Changing an antibody against a Clostridioides difficile histidine kinase

The target sequence, from a C. difficile sensor histidine kinase and possibly just one domain of it: IIRNNCYLLKDNVTMEEVNDCVKSIESNVDRASNIITNLLNFARISDDNLEHINIKNFIENIVKLQYKMLQLKNVEIKIDSEHNLICYINGESLKHVFINLISNSIDAIHQDGKIIIYCYEKNHCLFIDFKDNGEGIKEDVLKDIFNPFYTTKPIGEGTGLGLYITYNEIKKNNGDISVESKLGVGTCFHIKIPLNKEVTI

The starting antibody Fv: VH: QVQLVESGGGVVQPGRSLRLSCAASGFTFSDYPMHWVRQTPDRGLEWVAIIAAGSGKGFYADSVKGRFTISRDNYKNTLYLQMNSLRAEDTAVYFCARPGDGEFPEWTFAYWGQGTLVTVSS VL: DIQMTQSPSTLSASVGDRVTITCRASQSIDNNLAWYQQKPGKAPKLLIYKASNLQTGVPSRFSGSGSGTEFTLTISGLQPDDFVTYYCLQDYDEATFGQGTKVEIK

Predicted complex (target, then binder):
Amino acid sequence: IIRNNCYLLKDNVTMEEVNDCVKSIESNVDRASNIITNLLNFARISDDNLEHINIKNFIENIVKLQYKMLQLKNVEIKIDSEHNLICYINGESLKHVFINLISNSIDAIHQDGKIIIYCYEKNHCLFIDFKDNGEGIKEDVLKDIFNPFYTTKPIGEGTGLGLYITYNEIKKNNGDISVESKLGVGTCFHIKIPLNKEVTI
Amino acid sequence: QVQLVESGGGVVQPGRSLRLSCAASGFTFSDYPMHWVRQTPDRGLEWVAIIAAGSGKGFYADSVKGRFTISRDNYKNTLYLQMNSLRAEDTAVYFCARPGDGEFPEWTFAYWGQGTLVTVSS
Amino acid sequence: DIQMTQSPSTLSASVGDRVTITCRASQSIDNNLAWYQQKPGKAPKLLIYKASNLQTGVPSRFSGSGSGTEFTLTISGLQPDDFVTYYCLQDYDEATFGQGTKVEIK
């Protein structure tokens, strides 16, 4: 696309045509930059900084970052976590996981839906059930959703890396992620992350 | 108690249209996906359509895709099935159905209406 | 489409008998199978979900087992009201029903 716009600018063109070519070139440079950035983040895999996290407060802060989109689509989020569930865990990894899962659920819901996040500790593992009542995922697609660059979105609207990054962040922390989904019903991600030794305040 | 009541069935000629309704009560209607399931006179059960709670998006069996439209009015607690270009093979008792109350709703039809008969004949 | 085949199509038995109805899937559906009972002129009634879980309010004489491609519904000690038609349903993919099994009095 960039090369084609450069060819157009070499001809007799109006100022309007110049502005359109410039906008197209800028948009595609931004798109290419975003793809490269996401690919570099994928290849780098983030640091291993462990911190004490109150899970409910942590999720609430992430939800605030997405508040405008949640309001625009009238999406309700309910966080059902044990009171004072504090985990010694990689906060940056968990942040990427929740950001990507919330974004995917908002896309699957379109309008007037719910996200329910259930968190609990069992057998020294953090369990997270992340559920939405969106359109769901067809069975034959479920095996591919964690593959890199896999997306059902139009070109330019998604990178196809969000769920792959989520998978890798969980595996980096020795965790597991699985999915249950039915078309028309919704999707639930089941996440298990072994906890590091807690330090009680 | 969950209650589902279908209406709008009747006799129609091939190629005509008919709209079914299902009145729901005893639960928060907008929280649940809803289904239409039909049973032919030959005793076969066939899933027809589902409408999602969150998106209101409908999904259809191949046999009705492009001809039937599932919809809902959450204010009226009512599920609809618009049936266009009706064929003789669409003759059936039509049920609305709701999944159970499990932690993740399944495609198990735990609650059914009593059904409404649609007959497509010359 | 996942094809569901029930056997037998018709089963003759007496009150008090133990009967077994089999449902076979054309591919593995894990435990994504439900059993329904239908009395004449009535809507189907859910008996078993996830292959073996008894629905609330269903008598304990009904039980389900199986996984993968082969599933059974067992009725221990048939009662007069049990001489009706039974269907299996898979929900691994878009739902499909078996063709039904009619249980008749001998």
């Amino acid at each position: 696309i960039i090369r084609n716009n450069c060819y157009l600018l070499k001809d007799n063109v109006t100022m309007e045509e110049v502005n359109d070519c410039v906008k197209s070139i800028e948009s595609n440079v931004d798109r290419a930059s975003n793809i490269i950035t996401n690919l570099l983040n994928f290849a780098r895999i983030s640091d291993d900084n462990l911190e004490h996290i109150n899970i409910k407060n942590f999720i609430e802060n992430i939800v605030k970052l997405q508040y405008k989109m949640l309001q625009l689509k009238n999406v309700e989020i309910k966080i059902d976590s044990e009171h004072n569930l504090i985990c010694y865990i990689n906060g940056e990894s968990l942040k990427h996981v929740f950001i990507n899962l919330i974004s995917n659920s908002i896309d699957a819901i379109h309008q007037d839906g719910k996200i329910i996040i259930y968190c609990y500790e069992k057998n020294h593992c953090l369990f997270i059930d992340f559920k939405d009542n969106g359109e769901g995922i067809k069975e034959d697609v479920l095996k591919d959703i964690f593959n890199p660059f896999y997306t059902t979105k139009p070109i330019g609207e998604g990178t196809g890396l969000g769920l792959y990054i989520t998978y890798n962040e969980i595996k980096k922390n020795n965790g597991d992620i699985s999915v249950e989904s039915k078309l028309g019903v919704g999707t639930c991600f089941h996440i298990k992350i072994p906890l590091n030794k807690e330090v009680t305040i | 108690q969950v209650q589902l009541v279908e209406s709008g069935g009747g006799v129609v000629q091939p190629g005509r249209s008919l709209r079914l309704s299902c009145a729901a009560s005893g639960f928060t209607f907008s929280d649940y996906p809803m289904h239409w399931v039909r049973q032919t006179p030959d005793r076969g059960l066939e899933w027809v359509a589902i409408i999602a709670a969150g998106s209101g998006k409908g999904f259809y069996a191949d046999s009705v895709k492009g001809r039937f439209t599932i919809s809902r009015d959450n204010y009226k607690n009512t599920l609809y099935l618009q049936m266009n270009s009706l064929r003789a093979e669409d003759t059936a008792v039509y049920f609305c159905a709701r999944p159970g109350d499990g932690e993740f709703p399944e495609w198990t039809f735990a609650y059914w209406g009593q059904g409404t008969l649609v007959t497509v004949s010359s | 489409d996942i094809q569901m085949t029930q056997s037998p199509s018709t089963l003759s038995a007496s009150v008090g008998d133990r009967v077994t109805i089999t449902c076979r899937a054309s591919q593995s559906i894990d435990n994504n199978l439900a059993w329904y009972q239908q009395k004449p002129g009535k809507a189907p009634k859910l008996l078993i979900y996830k292959a073996s879980n008894l629905q609330t309010g269903v008598p304990s004489r009904f039980s389900g087992s199986g996984s993968g491609t082969e599933f059974t519904l067992t009725i221990s000690g048939l009662q007069p009201d049990d001489f009706v038609t039974y269907y299996c349903l898979q929900d691994y993919d878009e739902a499909t029903f078996g063709q039904g099994t009619k249980v008749e009095i001998k």

Numbering runs sequentially along each chain, with no antibody scheme applied. All structures and binding outcomes here are computed predictions, and nothing is measured in a lab.

The target site centers on a strand-loop-strand segment from Glu180 to Cys188, with Ala108 to Lys114, Lys131 to Glu135 and the helical Glu139 nearby. In the starting model, heavy-chain Pro33, Ile50, Ala52, Phe59 and Pro105 gather around the target's Leu183, Gly184 and Val185, while heavy-chain Phe104 lies across the strands. Heavy-chain Asp31 and Lys57 form salt bridges with the target's Lys114 and Glu135. Each mutant is built on and compared with the baseline, the best design so far.

1. Heavy-chain P33D with light-chain D91V and D93S is predicted to bind much worse. In the baseline, Pro33 rests on the target's Val185, Asp91 has a backbone hydrogen bond with its Lys182, and Asp93 makes no lasting contact. The mutant cannot be placed reliably. Putting a charge against valine may be costly, but the three changes cannot be separated.

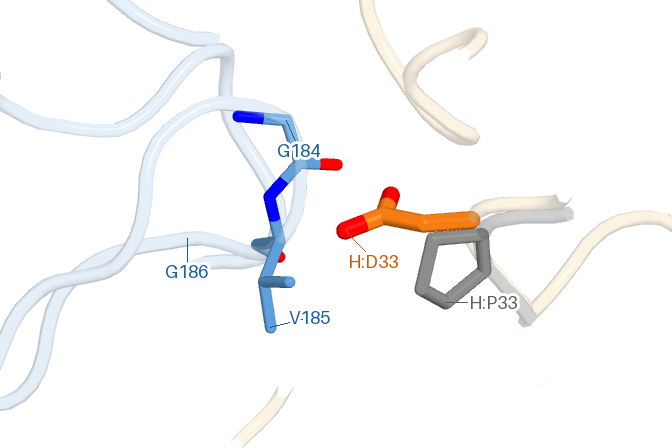
Heavy-chain P33D overlaid on the baseline pose near target Gly184, Val185 and Gly186, with the old side chain gray, the new one orange and target residues blue. Only one of the repeated predictions is pictured each time, with dashes for its possible hydrogen bonds; only those that persist from model to model count as bonds in the text.

2. With heavy-chain G54N alone, predicted affinity is lower. Gly54, in CDR-H2, makes a backbone-to-backbone hydrogen bond with the target's Asn133, and the mutant's position is uncertain. With its present neighbors, the loop may have trouble accommodating a side chain here.

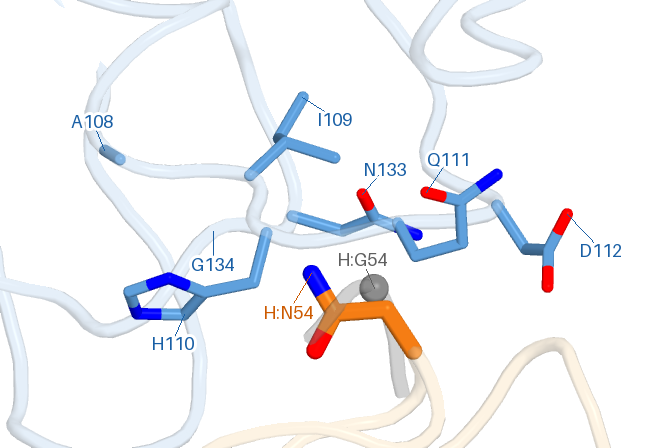
Heavy-chain G54N beside target Gln111, Asp112 and Asn133.

3. Combining heavy-chain A52R and E103Y with light-chain D91E makes the modelled interface deteriorate sharply. Originally Ala52 touches the target's Gly184, and Glu103 and Asp91 have backbone hydrogen bonds with its Lys131 and Lys182. All three side chains grow, and no dependable arrangement emerges to show which is responsible.

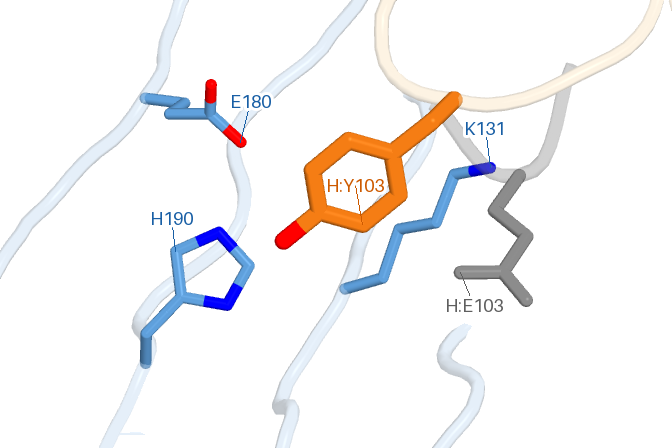
Heavy-chain E103Y overlaid on the baseline pose near target Lys131, Glu180 and His190.

4. Heavy-chain I50P and F104Y plus light-chain Y92Q are computed to be strongly unfavorable. Ile50 covers the target's Gly184, Phe104 spans the strands from Lys131 to Cys188, and Tyr92 leans on Glu139. The new contacts are unresolved. Proline could distort the antibody's strand, or the extra hydroxyl at 104 could lack a partner.

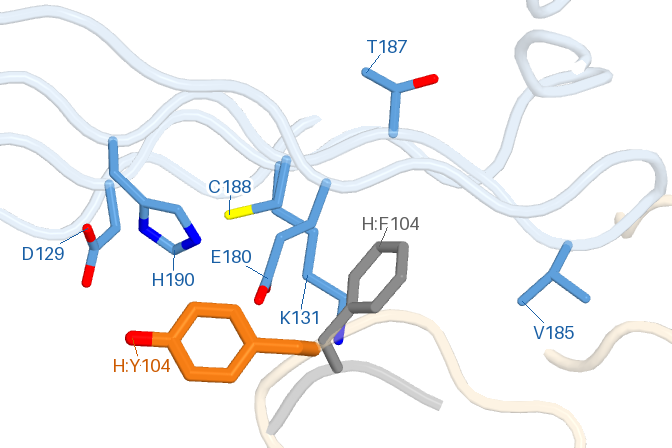
Heavy-chain F104Y near target Lys131, Glu180 and Cys188.

5. The heavy-chain trio P33Y, K57Y and F104L is predicted to diminish binding greatly. It puts a large ring where proline meets the target's Val185, removes the charge that pairs with Glu135, and shrinks the side chain lying over the strands. Any of these could explain why the mutant finds no clear docking position.

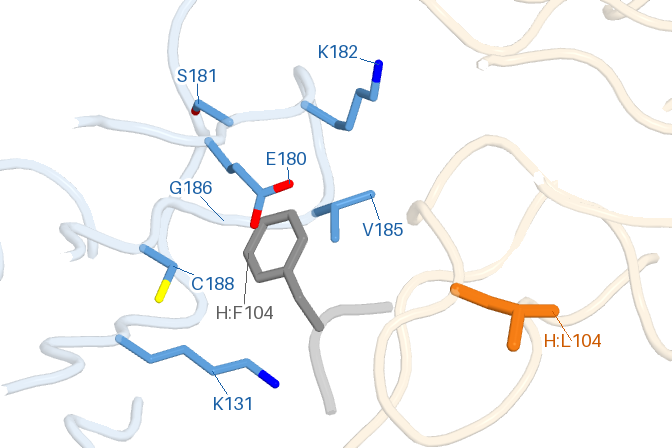
Heavy-chain F104L overlaid on the baseline pose near target Lys131, Val185 and Cys188.

6. Light-chain Y92S is predicted to bind worse. Tyrosine's ring lies against the target's Glu139, and with serine the placement becomes unreliable. Serine keeps a hydroxyl but is far shorter, so reach and ring surface probably matter.

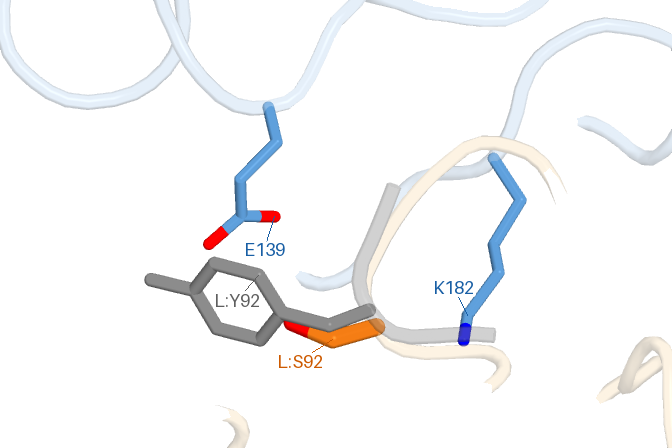
Light-chain Y92S near target Glu139 and Lys182.

7. Predicted affinity is far lower for heavy-chain A53T and F59Y with light-chain Y92L. Ala53 only grazes the target's Asp112, Asn133 and Gly184, Phe59 rests on Glu135, Leu183 and Gly184, and Tyr92 meets Glu139. No trustworthy model of the new contacts results. Losing the ring at 92 may contribute, as in the previous mutant.

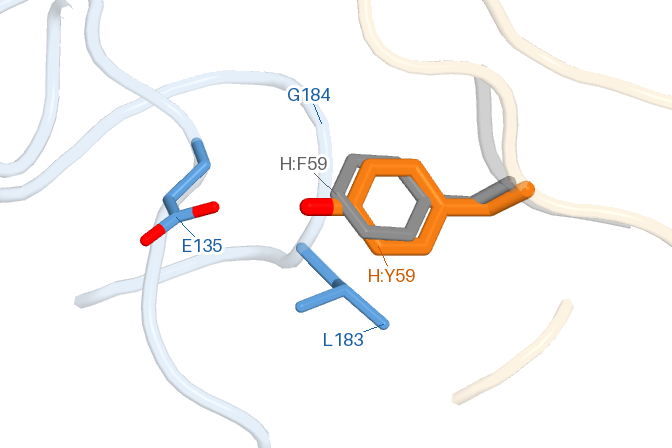
Heavy-chain F59Y near target Glu135, Leu183 and Gly184.

8. With heavy-chain A52R, G54N and S55G together, the modelled interface improves. Where Ala52 touched only the target's Gly184, Arg52 also lies along Ile109, Gly134 and Glu135 and hydrogen-bonds to the backbones of Ile109 and Asn133. Asn54 trades glycine's bond with Asn133 for bonds to the Gln111 and Asp112 backbones, while Gly55 gives up serine's contact with His110. Elsewhere, light-chain Lys50 gains a salt bridge with the target's Glu180 and light-chain Asp91 settles against Lys182, though heavy-chain Phe104 slips off Thr187 and Cys188. Both A52R and G54N appeared in poorer mutants, so context seems to matter; perhaps glycine lets the loop adjust. All three changes enter the baseline.

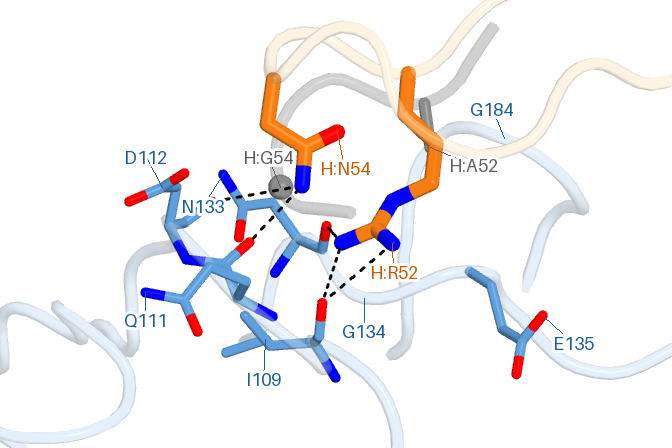
Heavy-chain A52R and G54N among target Ile109, Gln111, Asp112 and Asn133.

9. Heavy-chain R52K, N54S and K57Y are predicted to bind far worse as a set. Lysine keeps the charge of Arg52 but has fewer hydrogen-bond donors for the target's backbone, serine is shorter than Asn54, and tyrosine cannot form the salt bridge with the target's Glu135. The mutant's pose is too uncertain to apportion blame.

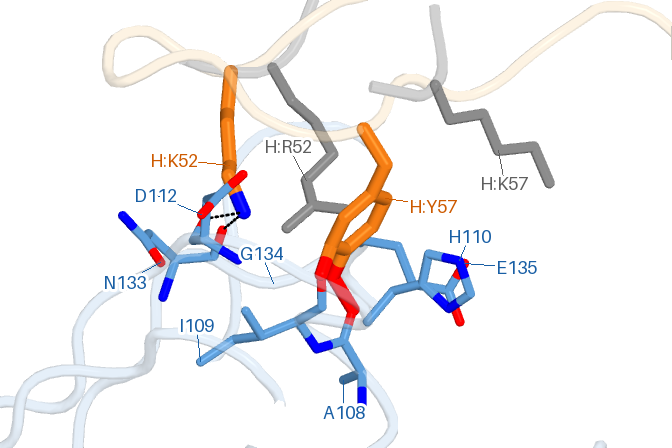
Heavy-chain R52K and K57Y near target Ile109, Asn133 and Glu135.

10. Reverting one residue, heavy-chain R52A, is computed to be highly unfavorable. Alanine cannot supply arginine's hydrogen bonds to the target's Ile109 and Asn133, and the complex is no longer well defined. With Asn54 and Gly55 still present, this isolates Arg52 as important to the remodelled loop.

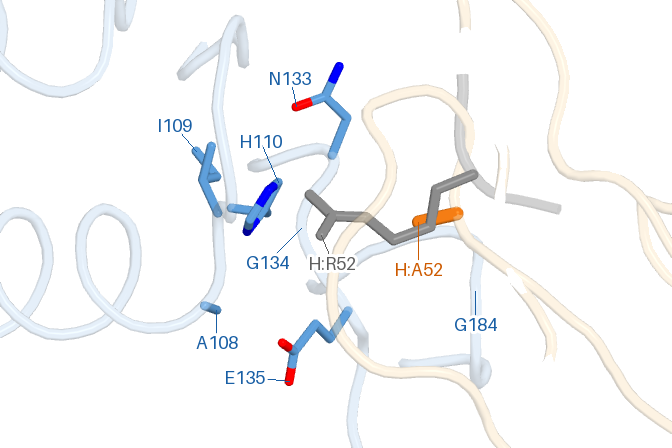
Heavy-chain R52A near target Ile109, Asn133 and Gly184.

11. The modelled interface deteriorates badly with light-chain D93F. Asp93 has no persistent contact with the target and the mutant has no reliable placement, so contacts do not explain the result. A bulky, nonpolar ring might disturb CDR-L3 next to Tyr92.

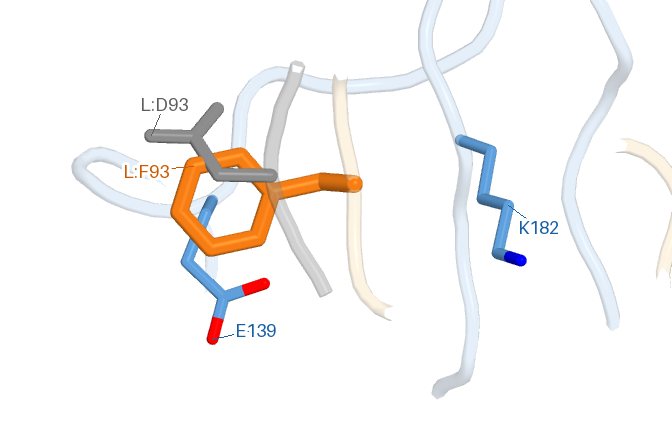
Light-chain D93F near target Glu139 and Lys182.

12. Heavy-chain N54Y with light-chain Y92K gives much lower predicted affinity. The mutant, which docks ambiguously, loses the asparagine that bonds to the target's Gln111 and Asp112 backbones. It also loses Tyr92, which in this baseline both touches and hydrogen-bonds to the target's Glu139. Lysine might seem a natural partner for glutamate, but it does not rescue this pair.

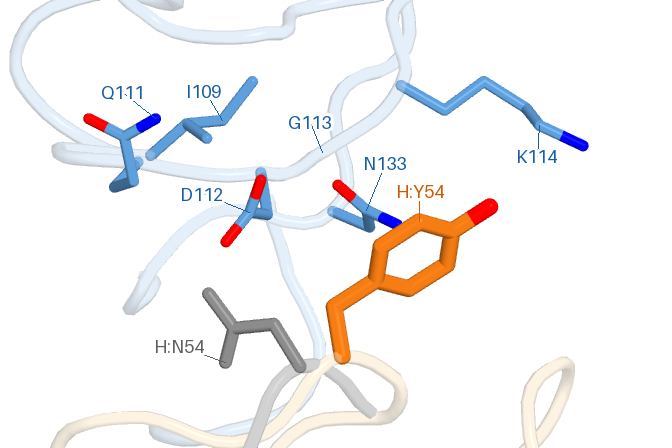
Heavy-chain N54Y near target Gln111, Asp112 and Asn133.

13. Together, heavy-chain I50F and F104V are predicted to diminish binding severely. Ile50 sits against the target's Gly184, while Phe104 at this stage only brushes Lys131 and Cys188. The new contacts cannot be established. A ring at 50 may crowd the target's loop, and valine may be too short to reach its strands.

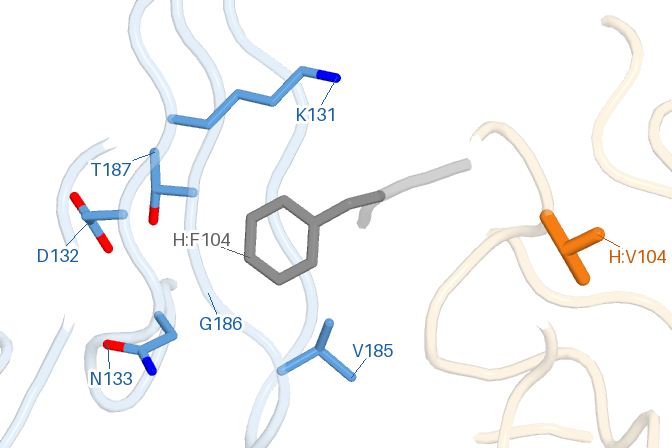
Heavy-chain F104V overlaid on the baseline pose near target Lys131, Val185 and Thr187.

14. Heavy-chain F59R is predicted to bind much worse. Phe59 covers the target's Leu183 and Gly184, and with arginine no convincing complex forms. Although the target's Glu135 is close, this spot appears to suit a flat, nonpolar ring better than a flexible charged chain.

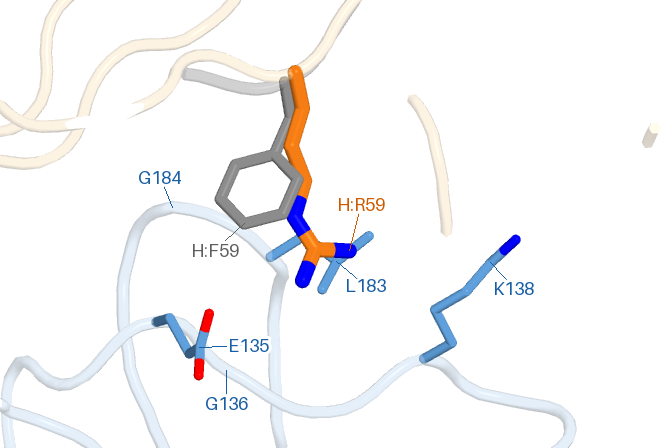
Heavy-chain F59R overlaid on the baseline pose near target Glu135, Leu183 and Gly184.

15. Heavy-chain T108S is predicted to boost binding greatly. Neither threonine nor serine holds a steady contact with the target here, so the effect looks indirect. Heavy-chain Phe104 regains the target's Cys188, and light-chain Asn32 adds a hydrogen bond to its Lys182. Removing a methyl group may let CDR-H3 settle differently. Ser108 joins the baseline.

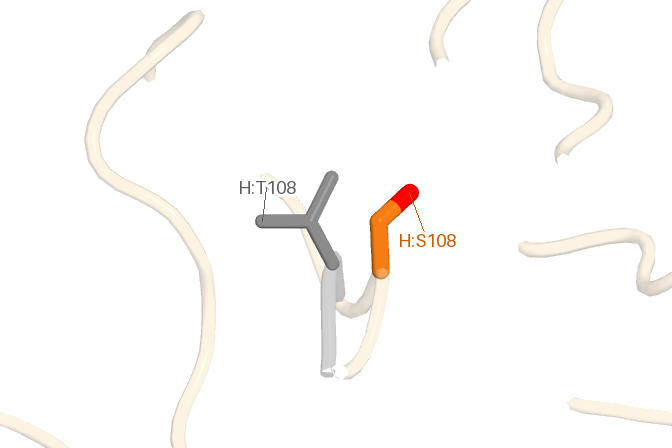
Heavy-chain T108S, with no target residue close enough to draw.

16. Predicted affinity is higher with heavy-chain W107P and light-chain N31T. Trp107 had lain against the target's Lys182 and hydrogen-bonded to the Leu183 backbone. Proline keeps neither contact, and light-chain residue 31 has no stable contact before or after. Meanwhile heavy-chain Phe104 spreads onto the target's Glu180, Ser181 and Thr187, as heavy-chain Pro105 leaves Glu180, Ser181 and Val185. Proline may reshape CDR-H3, though neither change is tested alone. Both are kept.

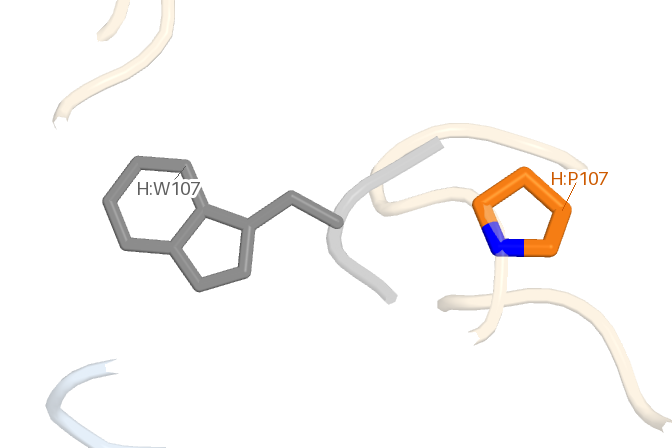
Heavy-chain W107P, with the old antibody overlaid on the new pose and no target residue close enough to draw.

This last mutant is the best overall, with a confidently modelled interface and far higher predicted affinity than the start. It carries heavy-chain A52R, G54N, S55G, W107P and T108S, and light-chain N31T.

Its sequence: VH: QVQLVESGGGVVQPGRSLRLSCAASGFTFSDYPMHWVRQTPDRGLEWVAIIRANGGKGFYADSVKGRFTISRDNYKNTLYLQMNSLRAEDTAVYFCARPGDGEFPEPSFAYWGQGTLVTVSS VL: DIQMTQSPSTLSASVGDRVTITCRASQSIDTNLAWYQQKPGKAPKLLIYKASNLQTGVPSRFSGSGSGTEFTLTISGLQPDDFVTYYCLQDYDEATFGQGTKVEIK

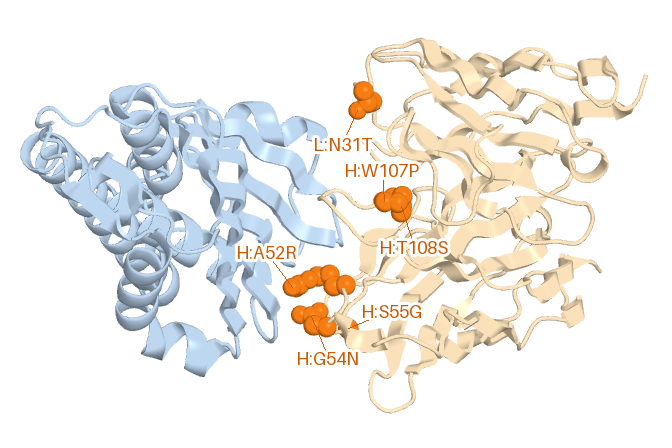
The final complex, with the target pale blue, the antibody pale orange and the changed side chains as orange spheres.

So what does this target want? The predictions favor nonpolar cover for its Leu183 to Val185 loop, from heavy-chain Pro33, Ile50 and Phe59, and the ring of heavy-chain Phe104 across the adjoining strands. For the target's backbone at Ile109, Gln111, Asp112 and Asn133, they favor the hydrogen-bonding side chains of heavy-chain Arg52 and Asn54, in a loop that also has Gly55.

Around that core, the final model matches charges: heavy-chain Asp31, Lys57 and Glu106 pair with the target's Lys114, Glu135 and Lys131, and light-chain Asp91 with Lys182. Light-chain Tyr92 offers a ring and a hydrogen bond to the target's Glu139. In CDR-H3 the predictions prefer a small serine at 108, which ends up hydrogen-bonded to Lys182, and accept proline at 107.

The clearest things to avoid, judging by single changes, are alanine at heavy-chain 52 in the remodelled loop, asparagine at 54 without its accompanying changes, arginine at 59, serine at light-chain 92 and phenylalanine at light-chain 93. Replacements at heavy-chain 33, 50, 57 and 104 are also computed to be unfavorable, but only in combinations, so those warnings are less certain.